# Fitting a Minibinder to a DUF2914 Domain

An exposed β-strand presents a binder with two chemical problems at once. Its backbone needs precisely placed hydrogen-bond partners, while its side chains, here a mixture of aromatic, aliphatic and charged groups, need neighbors that make up for the water they lose. The target in this case was a DUF2914 domain-containing protein, and the binder was a 78-residue miniprotein. All structures and binding changes described here were computed predictions rather than experimental observations.

Target sequence: MGRIIQSFYKEYLFMNNHINFFKVSISSYLFLVSTVFAAWPHEDISQAVFAQSVKDREPIEIITEADNSLGKIYFFTNIRHLKGDKITHRWSYKGKVKAEIDFDIKGNRWRVWSSKNLWHRWTGQWKVEVVNQNNQVLLTKTFEYKKENE

Starting binder sequence: MDVDKLKAEDFEIAEGWAEVEDDIIVEAEIIFIDKKGRKYSMTFNYHKNDKNVLKPENMSDEEILELFVKELKKELRK

In silico complex, binder last:
Amino acid sequence: MGRIIQSFYKEYLFMNNHINFFKVSISSYLFLVSTVFAAWPHEDISQAVFAQSVKDREPIEIITEADNSLGKIYFFTNIRHLKGDKITHRWSYKGKVKAEIDFDIKGNRWRVWSSKNLWHRWTGQWKVEVVNQNNQVLLTKTFEYKKENE
Amino acid sequence: MDVDKLKAEDFEIAEGWAEVEDDIIVEAEIIFIDKKGRKYSMTFNYHKNDKNVLKPENMSDEEILELFVKELKKELRK
Repeated sequence: MGRIIQSFYKEYLFMNNHINFFKVSISSYLFLVSTVFAAWPHEDISQAVFAQSVKDREPIEIITEADNSLGKIYFFTNIRHLKGDKITHRWSYKGKVKAEIDFDIKGNRWRVWSSKNLWHRWTGQWKVEVVNQNNQVLLTKTFEYKKENE
Repeated sequence: MDVDKLKAEDFEIAEGWAEVEDDIIVEAEIIFIDKKGRKYSMTFNYHKNDKNVLKPENMSDEEILELFVKELKKELRK
């Protein structure tokens, strides 16, 4: 059937960079110590943020509030350690669930994001819960949508 | 490389990402890796409610790998 929309756009990525890495590893034997990075918002989630956009698989203009001239908001999570699990972005407005977006996590570095068009009258607090397949809330983030001040 | 001998078991799902836009439009990319560490990608774009498309969310990992090998063979035979 000619009803498959999937396409295969990517060429081979460059490969066999091991020689350069191996040279660096040998010359760096003299204790290149990595410092401990800032804690993740959850042990299995390295990022969980609202943003104005996502570009090149990274959140751009990370925010916790915006006025209602902004018509779309993104919620971005970088999922780690949960290969084989389902993760849900549960969007709610003033305590009412507005959307539940499911993602199947198929690898141990899995970036997933959802977006929502916001009607300008939906001012107030928005919330996204990150929920696992057992209906456990892993984390919660909030966003304040405010009336534009003019 | 012998294209006719490529099998799903020669590859693994390494990483990926997915976006759901406006609760309707799904875009995803899955990165595959072979035993020599070479990386390949396959991209999906579909409407969440379209019942006539293959969706990675409705496929097992084995089904995804089989689809990938089928599509990779087509590309390499061009």

In the starting model, the binder's first strand paired with the target backbone at R111, W113 and S115. Its second and third strands and its helix supplied flanking contacts. A script chose the mutations, and each variant was made from and compared with the parent sequence, meaning the best design up to that point. Mutations always refer to the binder.

## 1. V20S+N52A

V20S+N52A was computed to be unfavorable. In the first strand, binder V20 had rested against target I101 and F103. Serine kept the backbone hydrogen bonds and the F103 contact but lost I101, suggesting that a small polar group suited this hydrophobic patch poorly. N52A also removed a faint loop contact with target R3, and the binder shifted, so neither mutation could be blamed alone.

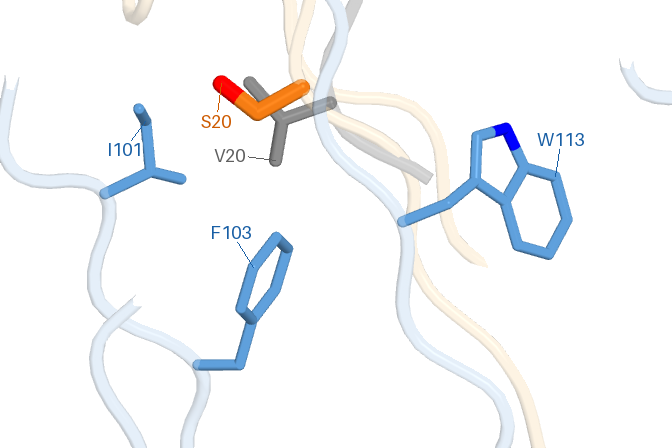
V20S beside target I101, F103 and W113, with the old side chain in gray, the new one in orange and target residues in blue. Here and below, any dashes link polar atoms that lie close in one sampled model; the discussion ignores those that don't recur across predictions.

## 2. E21A+I25T

The pair E21A+I25T was computed to be favorable and became the parent sequence. Binder E21, in the first strand, had formed a salt bridge with target K72, whereas alanine only grazed K72 and S115. Position 25, in the second strand, had no persistent target contact before or after. Exposed salt bridges often contribute little because their charges must shed water, but these contacts did not explain the gain, which came with a shift in pose.

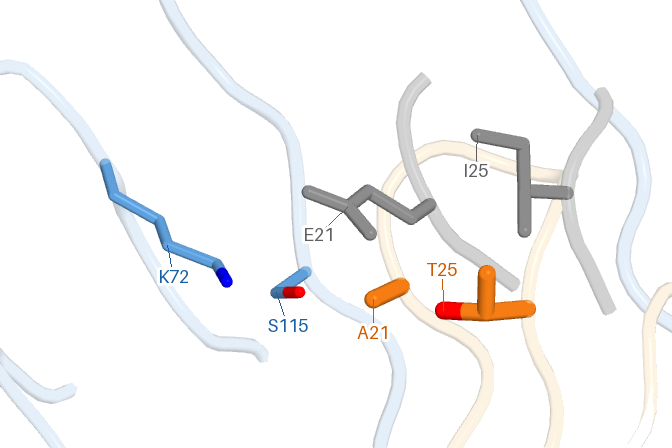
E21A+I25T, shown with target K72 and S115.

## 3. Y46F

Y46F was computed to be neutral, and the parent sequence was retained. The mutation removed a hydroxyl group from the third strand, at a position where neither ring steadily engaged the target.

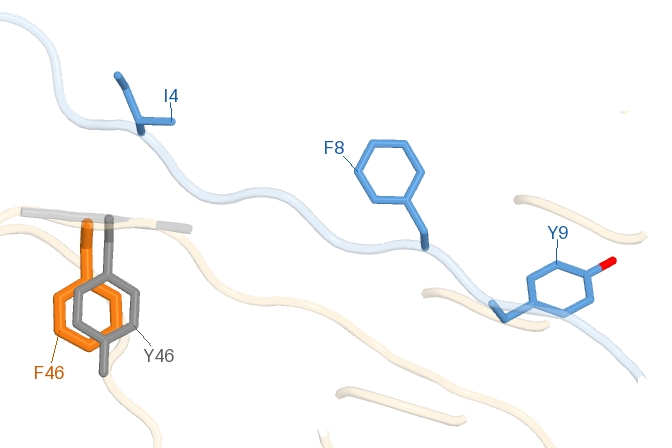
Y46F, shown with target I4, F8 and Y9.

## 4. G16Q

G16Q was computed to be strongly unfavorable. Binder G16 had joined the first strand to target R109 and R111 through backbone hydrogen bonds, and with glutamine the binder could not be placed reliably. Glycine lacks a side chain and adopts backbone angles that other residues resist, so crowding or strain was a plausible cause.

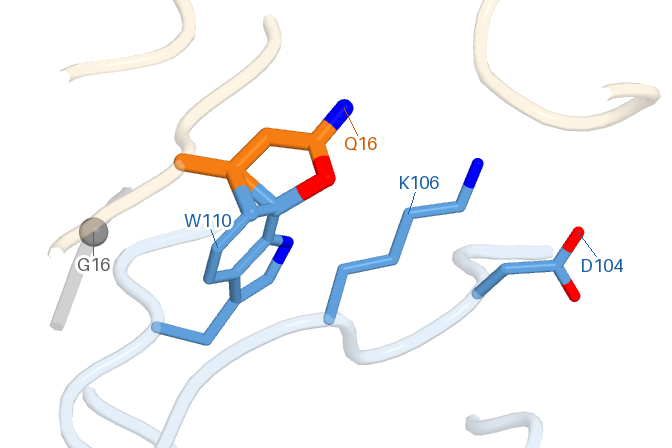
G16Q, shown with target D104, K106 and W110.

## 5. W17S+T43L

Together, W17S+T43L were computed to be strongly unfavorable. The indole of binder W17, in the first strand, had lain against target R57, R111 and W113. Serine still reached these residues and hydrogen-bonded to R57, but it offered no broad aromatic face for the arginines, which may have mattered. In the third strand, T43L exchanged a marginal contact with target E11 for others with M15 and R57. The binder also moved, and its D22 lost hold of target S115 and N117.

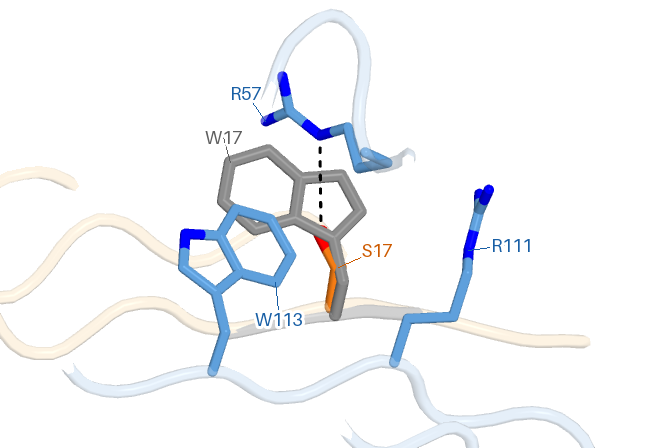
W17S with target R57, R111 and W113, the old binder overlaid on the new pose.

## 6. A18L+N52M+L72W

A18L+N52M+L72W left predicted binding essentially unchanged and was not carried forward. Leucine at first-strand position 18 preserved alanine's contact with target F103 and its backbone bonds to R111 and W113, so a larger hydrophobic group appeared to fit. The loop mutation N52M and the helix mutation L72W removed only glancing contacts.

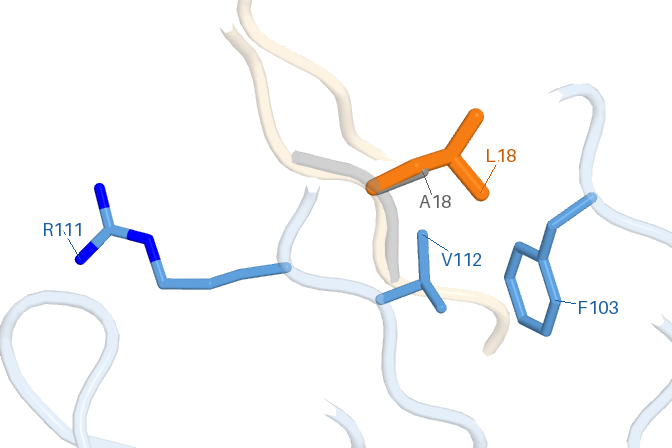
A18L with target F103, R111 and V112, the old binder overlaid on the new pose.

## 7. K39E+V53K

For K39E+V53K, the computed effect was unfavorable. The charge reversal in the third strand traded a slight contact with target N20 for one with L13. In a binder loop, K53 pressed against target I4, which valine had only brushed. Placing a charge beside that hydrophobic residue may have been costly, although the two mutations were not separated.

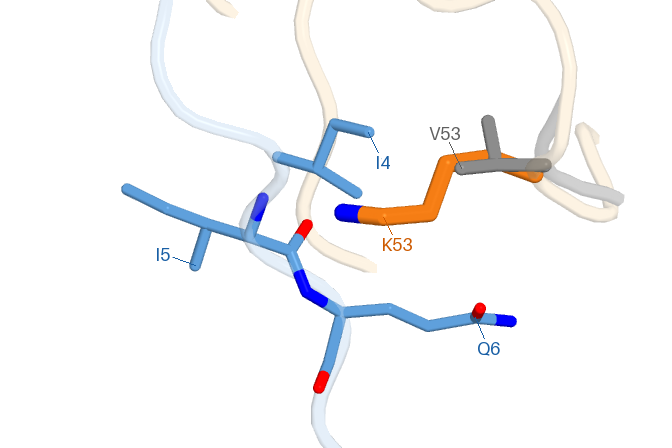
V53K with target I4, I5 and Q6, the old binder overlaid on the new pose.

## 8. E15R+E19L+D22Q

The triple mutation E15R+E19L+D22Q was computed to be strongly unfavorable. Binder E15, in the first strand, had formed salt bridges with target R109 and R111, and arginine replaced these with only tenuous contacts. Binder L19 stayed against target W113 and also reached S114. In the following loop, Q22 kept its hydrogen bonds to target S115 and N117 but lost the salt bridge to K116. Removing three acids and adding a base probably made the binder a poor match for this positively charged surface.

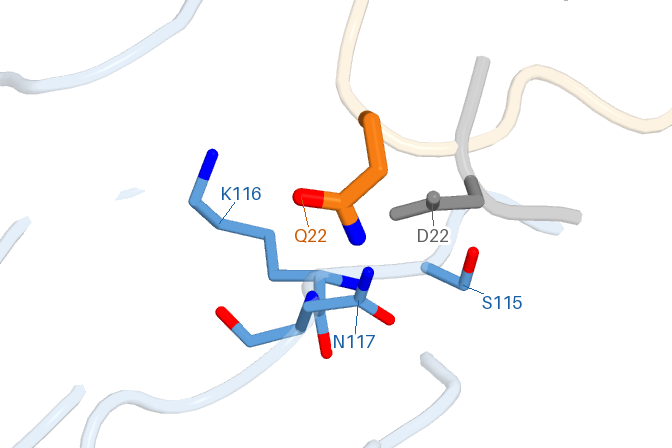
D22Q, shown with target S115, K116 and N117.

## 9. L54I

The computed effect of L54I was neutral, so the parent sequence stayed. Leucine in this binder loop had just skimmed target E11, and its isomer made no lasting target contact.

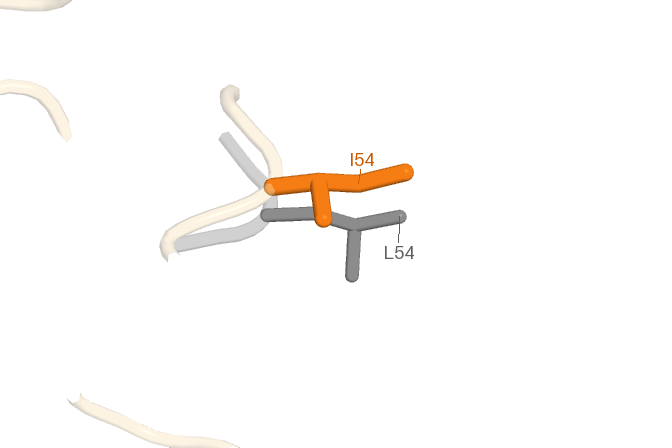
L54I, with the old binder overlaid on the new pose and no target residue near enough to draw.

## 10. D50N

D50N was computed to make no appreciable difference and was not kept. The loop aspartate had lightly touched target Q6, while asparagine hydrogen-bonded to the backbone of target G2. A bond so near the end of a chain may do little more than replace one with water.

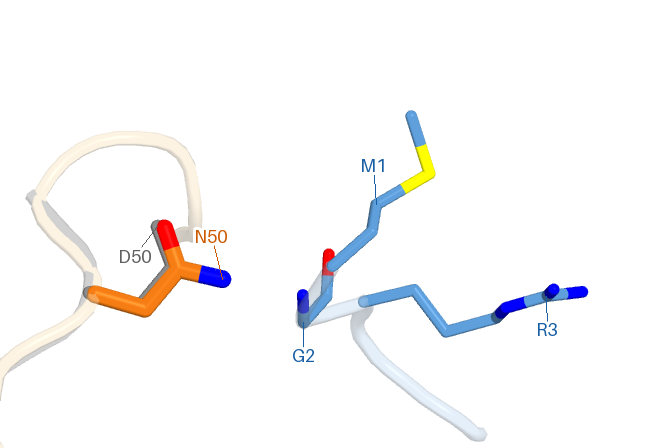
D50N with target M1, G2 and R3, the old binder overlaid on the new pose.

## 11. K39S

With K39S, predicted binding remained level, and the parent sequence was unchanged. Serine in the third strand settled against target Y12, in place of lysine's faint contact with target N20. The positive charge at this position therefore seemed dispensable.

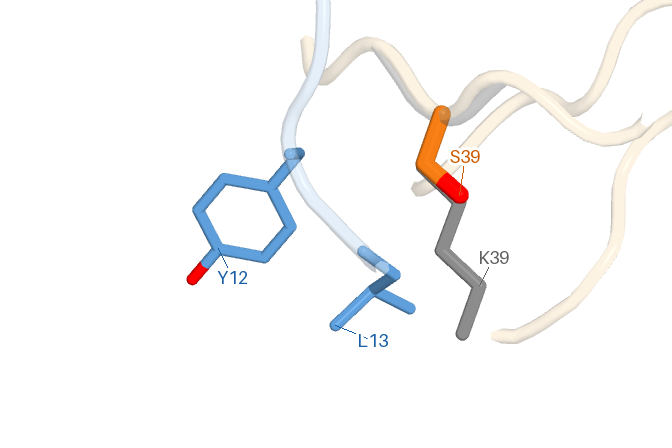
K39S with target Y12 and L13, the old binder overlaid on the new pose.

## 12. I13W

I13W was computed to be strongly unfavorable. Binder I13, in the first strand, had nestled against target K106 and W110, and tryptophan met the same residues from a shifted pose. The contact partners alone did not explain the loss. One inference was that the site accommodated a compact aliphatic group better than a large, rigid ring.

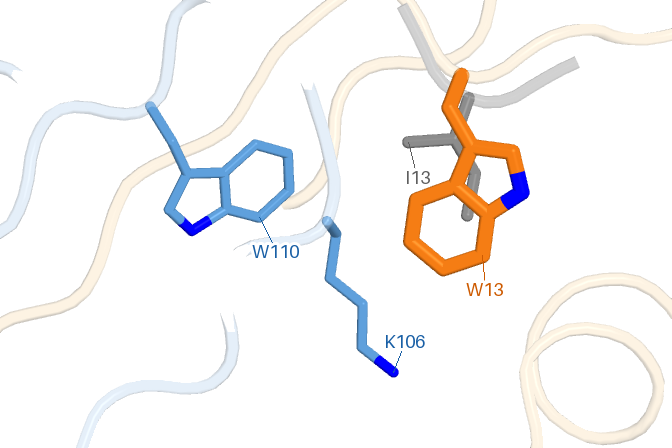
I13W, shown with target K106 and W110.

## 13. E15Y+I30F+D61E

Combining E15Y+I30F+D61E was computed to be strongly unfavorable, and no reliable binding geometry emerged. In the parent sequence, binder E15 had paired with target R109 and R111, second-strand I30 had leaned on target W110, and helix residue D61 had formed a salt bridge with target K106. Loss of charge, added bulk or a longer acidic side chain could each have disturbed this region.

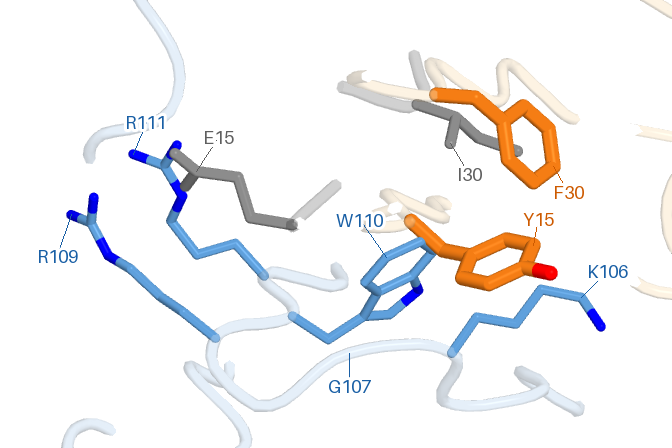
E15Y+I30F with target K106, G107, R109, W110 and R111, the variant overlaid on the earlier design's pose.

## 14. S41V

The single mutation S41V was computed to be unfavorable. Serine in the third strand had grazed target M15, and valine touched target Y9 and Y12 just as lightly after the binder shifted. Such slight contacts left the result unexplained.

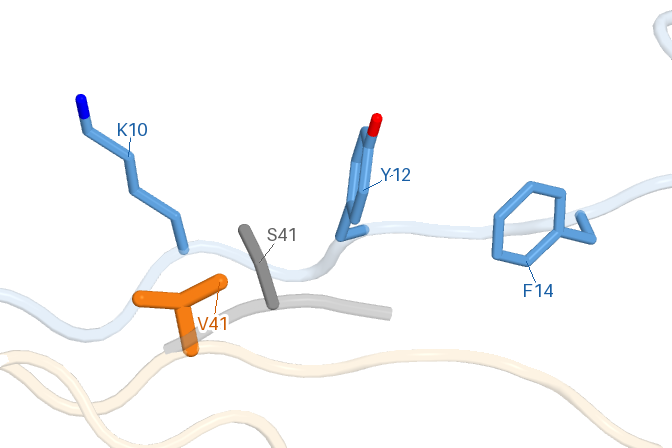
S41V, shown with target K10, Y12 and F14.

## 15. A18S+E19K+T43I

A strongly unfavorable change was computed for A18S+E19K+T43I. Binder S18 retained the strand pairing but lost alanine's hydrophobic contact with target F103. Binder K19 remained against target W113, now bringing a positive charge to an already basic region. Binder I43 gained a backbone bond and side-chain contact with target I5. As the pose changed, other contacts formed near the target's N-terminus, but binder I13, D23 and D61 lost their interactions with target W110, I101 and K106, respectively. The gains apparently could not offset these losses.

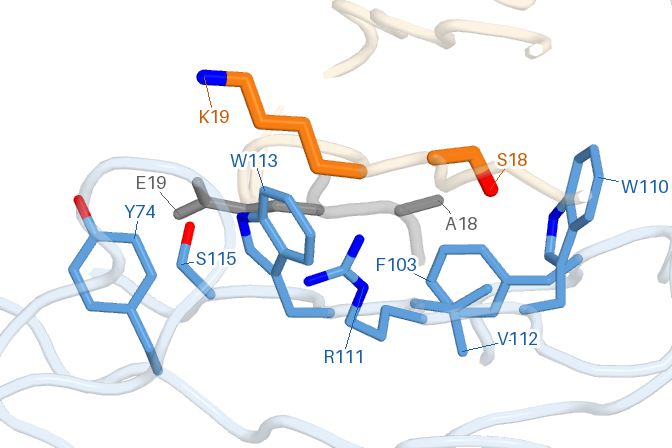
A18S+E19K among target residues including F103, R111, V112 and W113.

## 16. W17Y+T43E+V53K

W17Y+T43E+V53K was computed to be strongly unfavorable. Tyrosine kept tryptophan's contacts with target R57, R111 and W113 and added a hydrogen bond to R111, while binder positions 43 and 53 stayed at the fringe of the interface. The contacts gave no clear cause. A need for the larger indole would fit both this result and variant 5, but both also altered binder T43, and V53K had appeared in unfavorable variant 7.

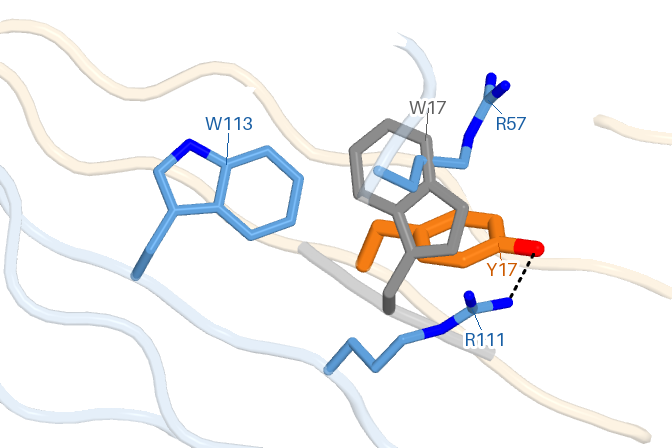
W17Y, shown with target R57, R111 and W113.

## 17. E57N

E57N was computed to be favorable and was added to the parent sequence. Glutamate in this binder loop had hardly reached target D104, whereas asparagine hydrogen-bonded to the backbone of target D102 and D104. The neutral amide probably helped both by relieving repulsion from these acidic residues and by supplying a hydrogen-bond donor, which a carboxylate lacks.

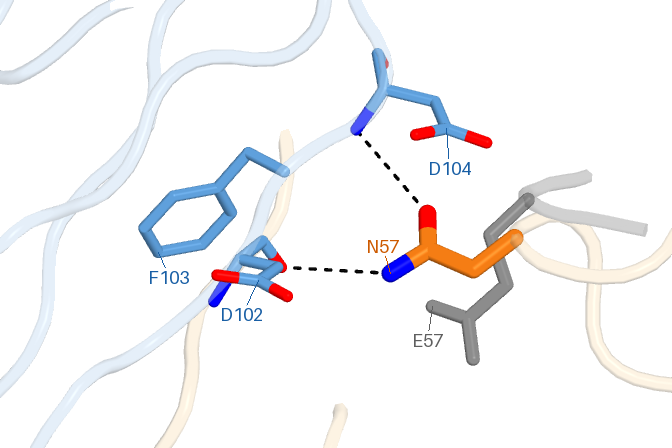
E57N, shown with target D102, F103 and D104.

## 18. F44H+E71V

For F44H+E71V, the change was computed to be unfavorable. Histidine in the third strand gave up a faint contact with target I5, while valine in the helix gained a hydrophobic contact with target I4. In the shifted pose, binder E29 formed a salt bridge with target R57, but binder N57 lost its hydrogen bonds to target D102 and D104. The cost may thus have arisen away from the mutated positions.

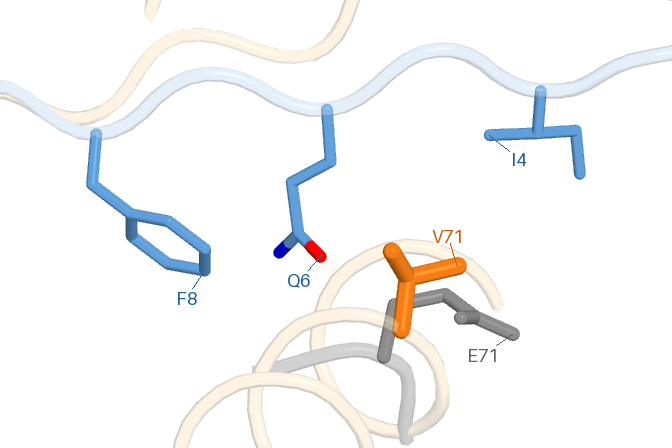
E71V, shown with target I4, Q6 and F8.

## 19. A18V+E19D+L54I

A18V+E19D+L54I was computed to be favorable, and all three mutations were kept. Binder V18 preserved the strand pairing and the contact with target F103 while also reaching V112. Valine's β-branched shape generally suits strands, which might explain why the variant with leucine here had brought no gain. Binder D19 kept the negative charge and the contact with target W113, to which it added a hydrogen bond. Binder I54 met target I4, where leucine had lacked a steady partner. L54I had been neutral alone in an earlier parent sequence, hinting that the strand mutations mattered more, but no single contribution was isolated.

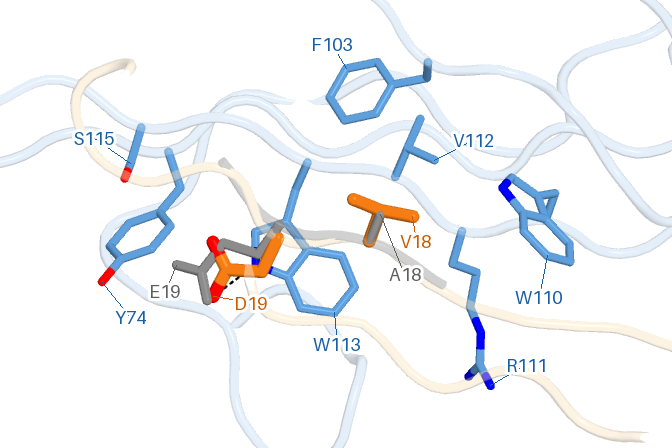
A18V+E19D among target residues including F103, R111, V112 and W113.

## The resulting design

Variant 19 was the best design overall. It carried A18V+E19D+E21A+I25T+L54I+E57N, a combination computed to be strongly favorable relative to the start, and its interface was predicted with confidence.

Final binder sequence: MDVDKLKAEDFEIAEGWVDVADDITVEAEIIFIDKKGRKYSMTFNYHKNDKNVIKPNNMSDEEILELFVKELKKELRK

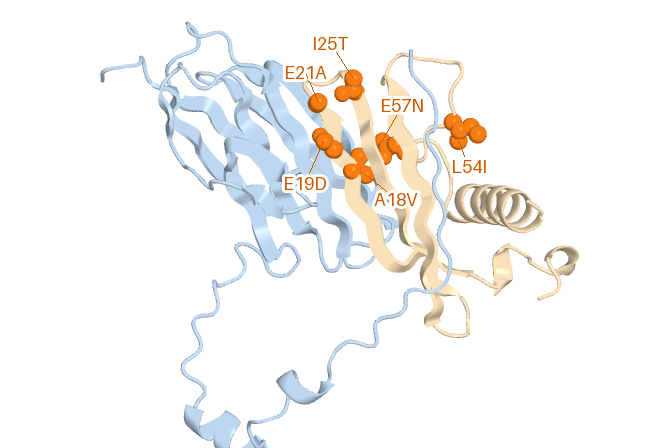
The whole final complex, with the target in pale blue, the binder in pale orange and side chains that differ from the start as orange spheres.

## What this target wants from a binder

The predictions favored a binder strand paired with the target backbone from R109 to S115, through binder positions 16, 18 and 20 and loop residue 22. Along it, they favored a compact isoleucine at 13 against target K106 and W110, glycine at 16, and tryptophan at 17 against target R57, R111 and W113. Valines at 18 and 20 covered the hydrophobic patch formed by target I101, F103 and V112. The evidence for positions 13 and 16 came from single mutations, while the other preferences were inferred from combinations.

The preferred charge depended on location. Acidic binder residues at 15, 19, 22 and 61 suited the largely basic target stretch from K106 to K116, whereas a neutral hydrogen-bond donor at 57 suited the backbone near target D104. The binder's third strand, loops and helix also contacted the target's N-terminal segment, but those contacts varied between poses and were a less dependable guide.

The predictions argued against enlarging binder G16 or I13, shrinking W17, placing serine at 18 or 20, and putting positive charge at 15 or 19. They favored modest changes that preserved the strand pairing and matched each side chain to its immediate surroundings.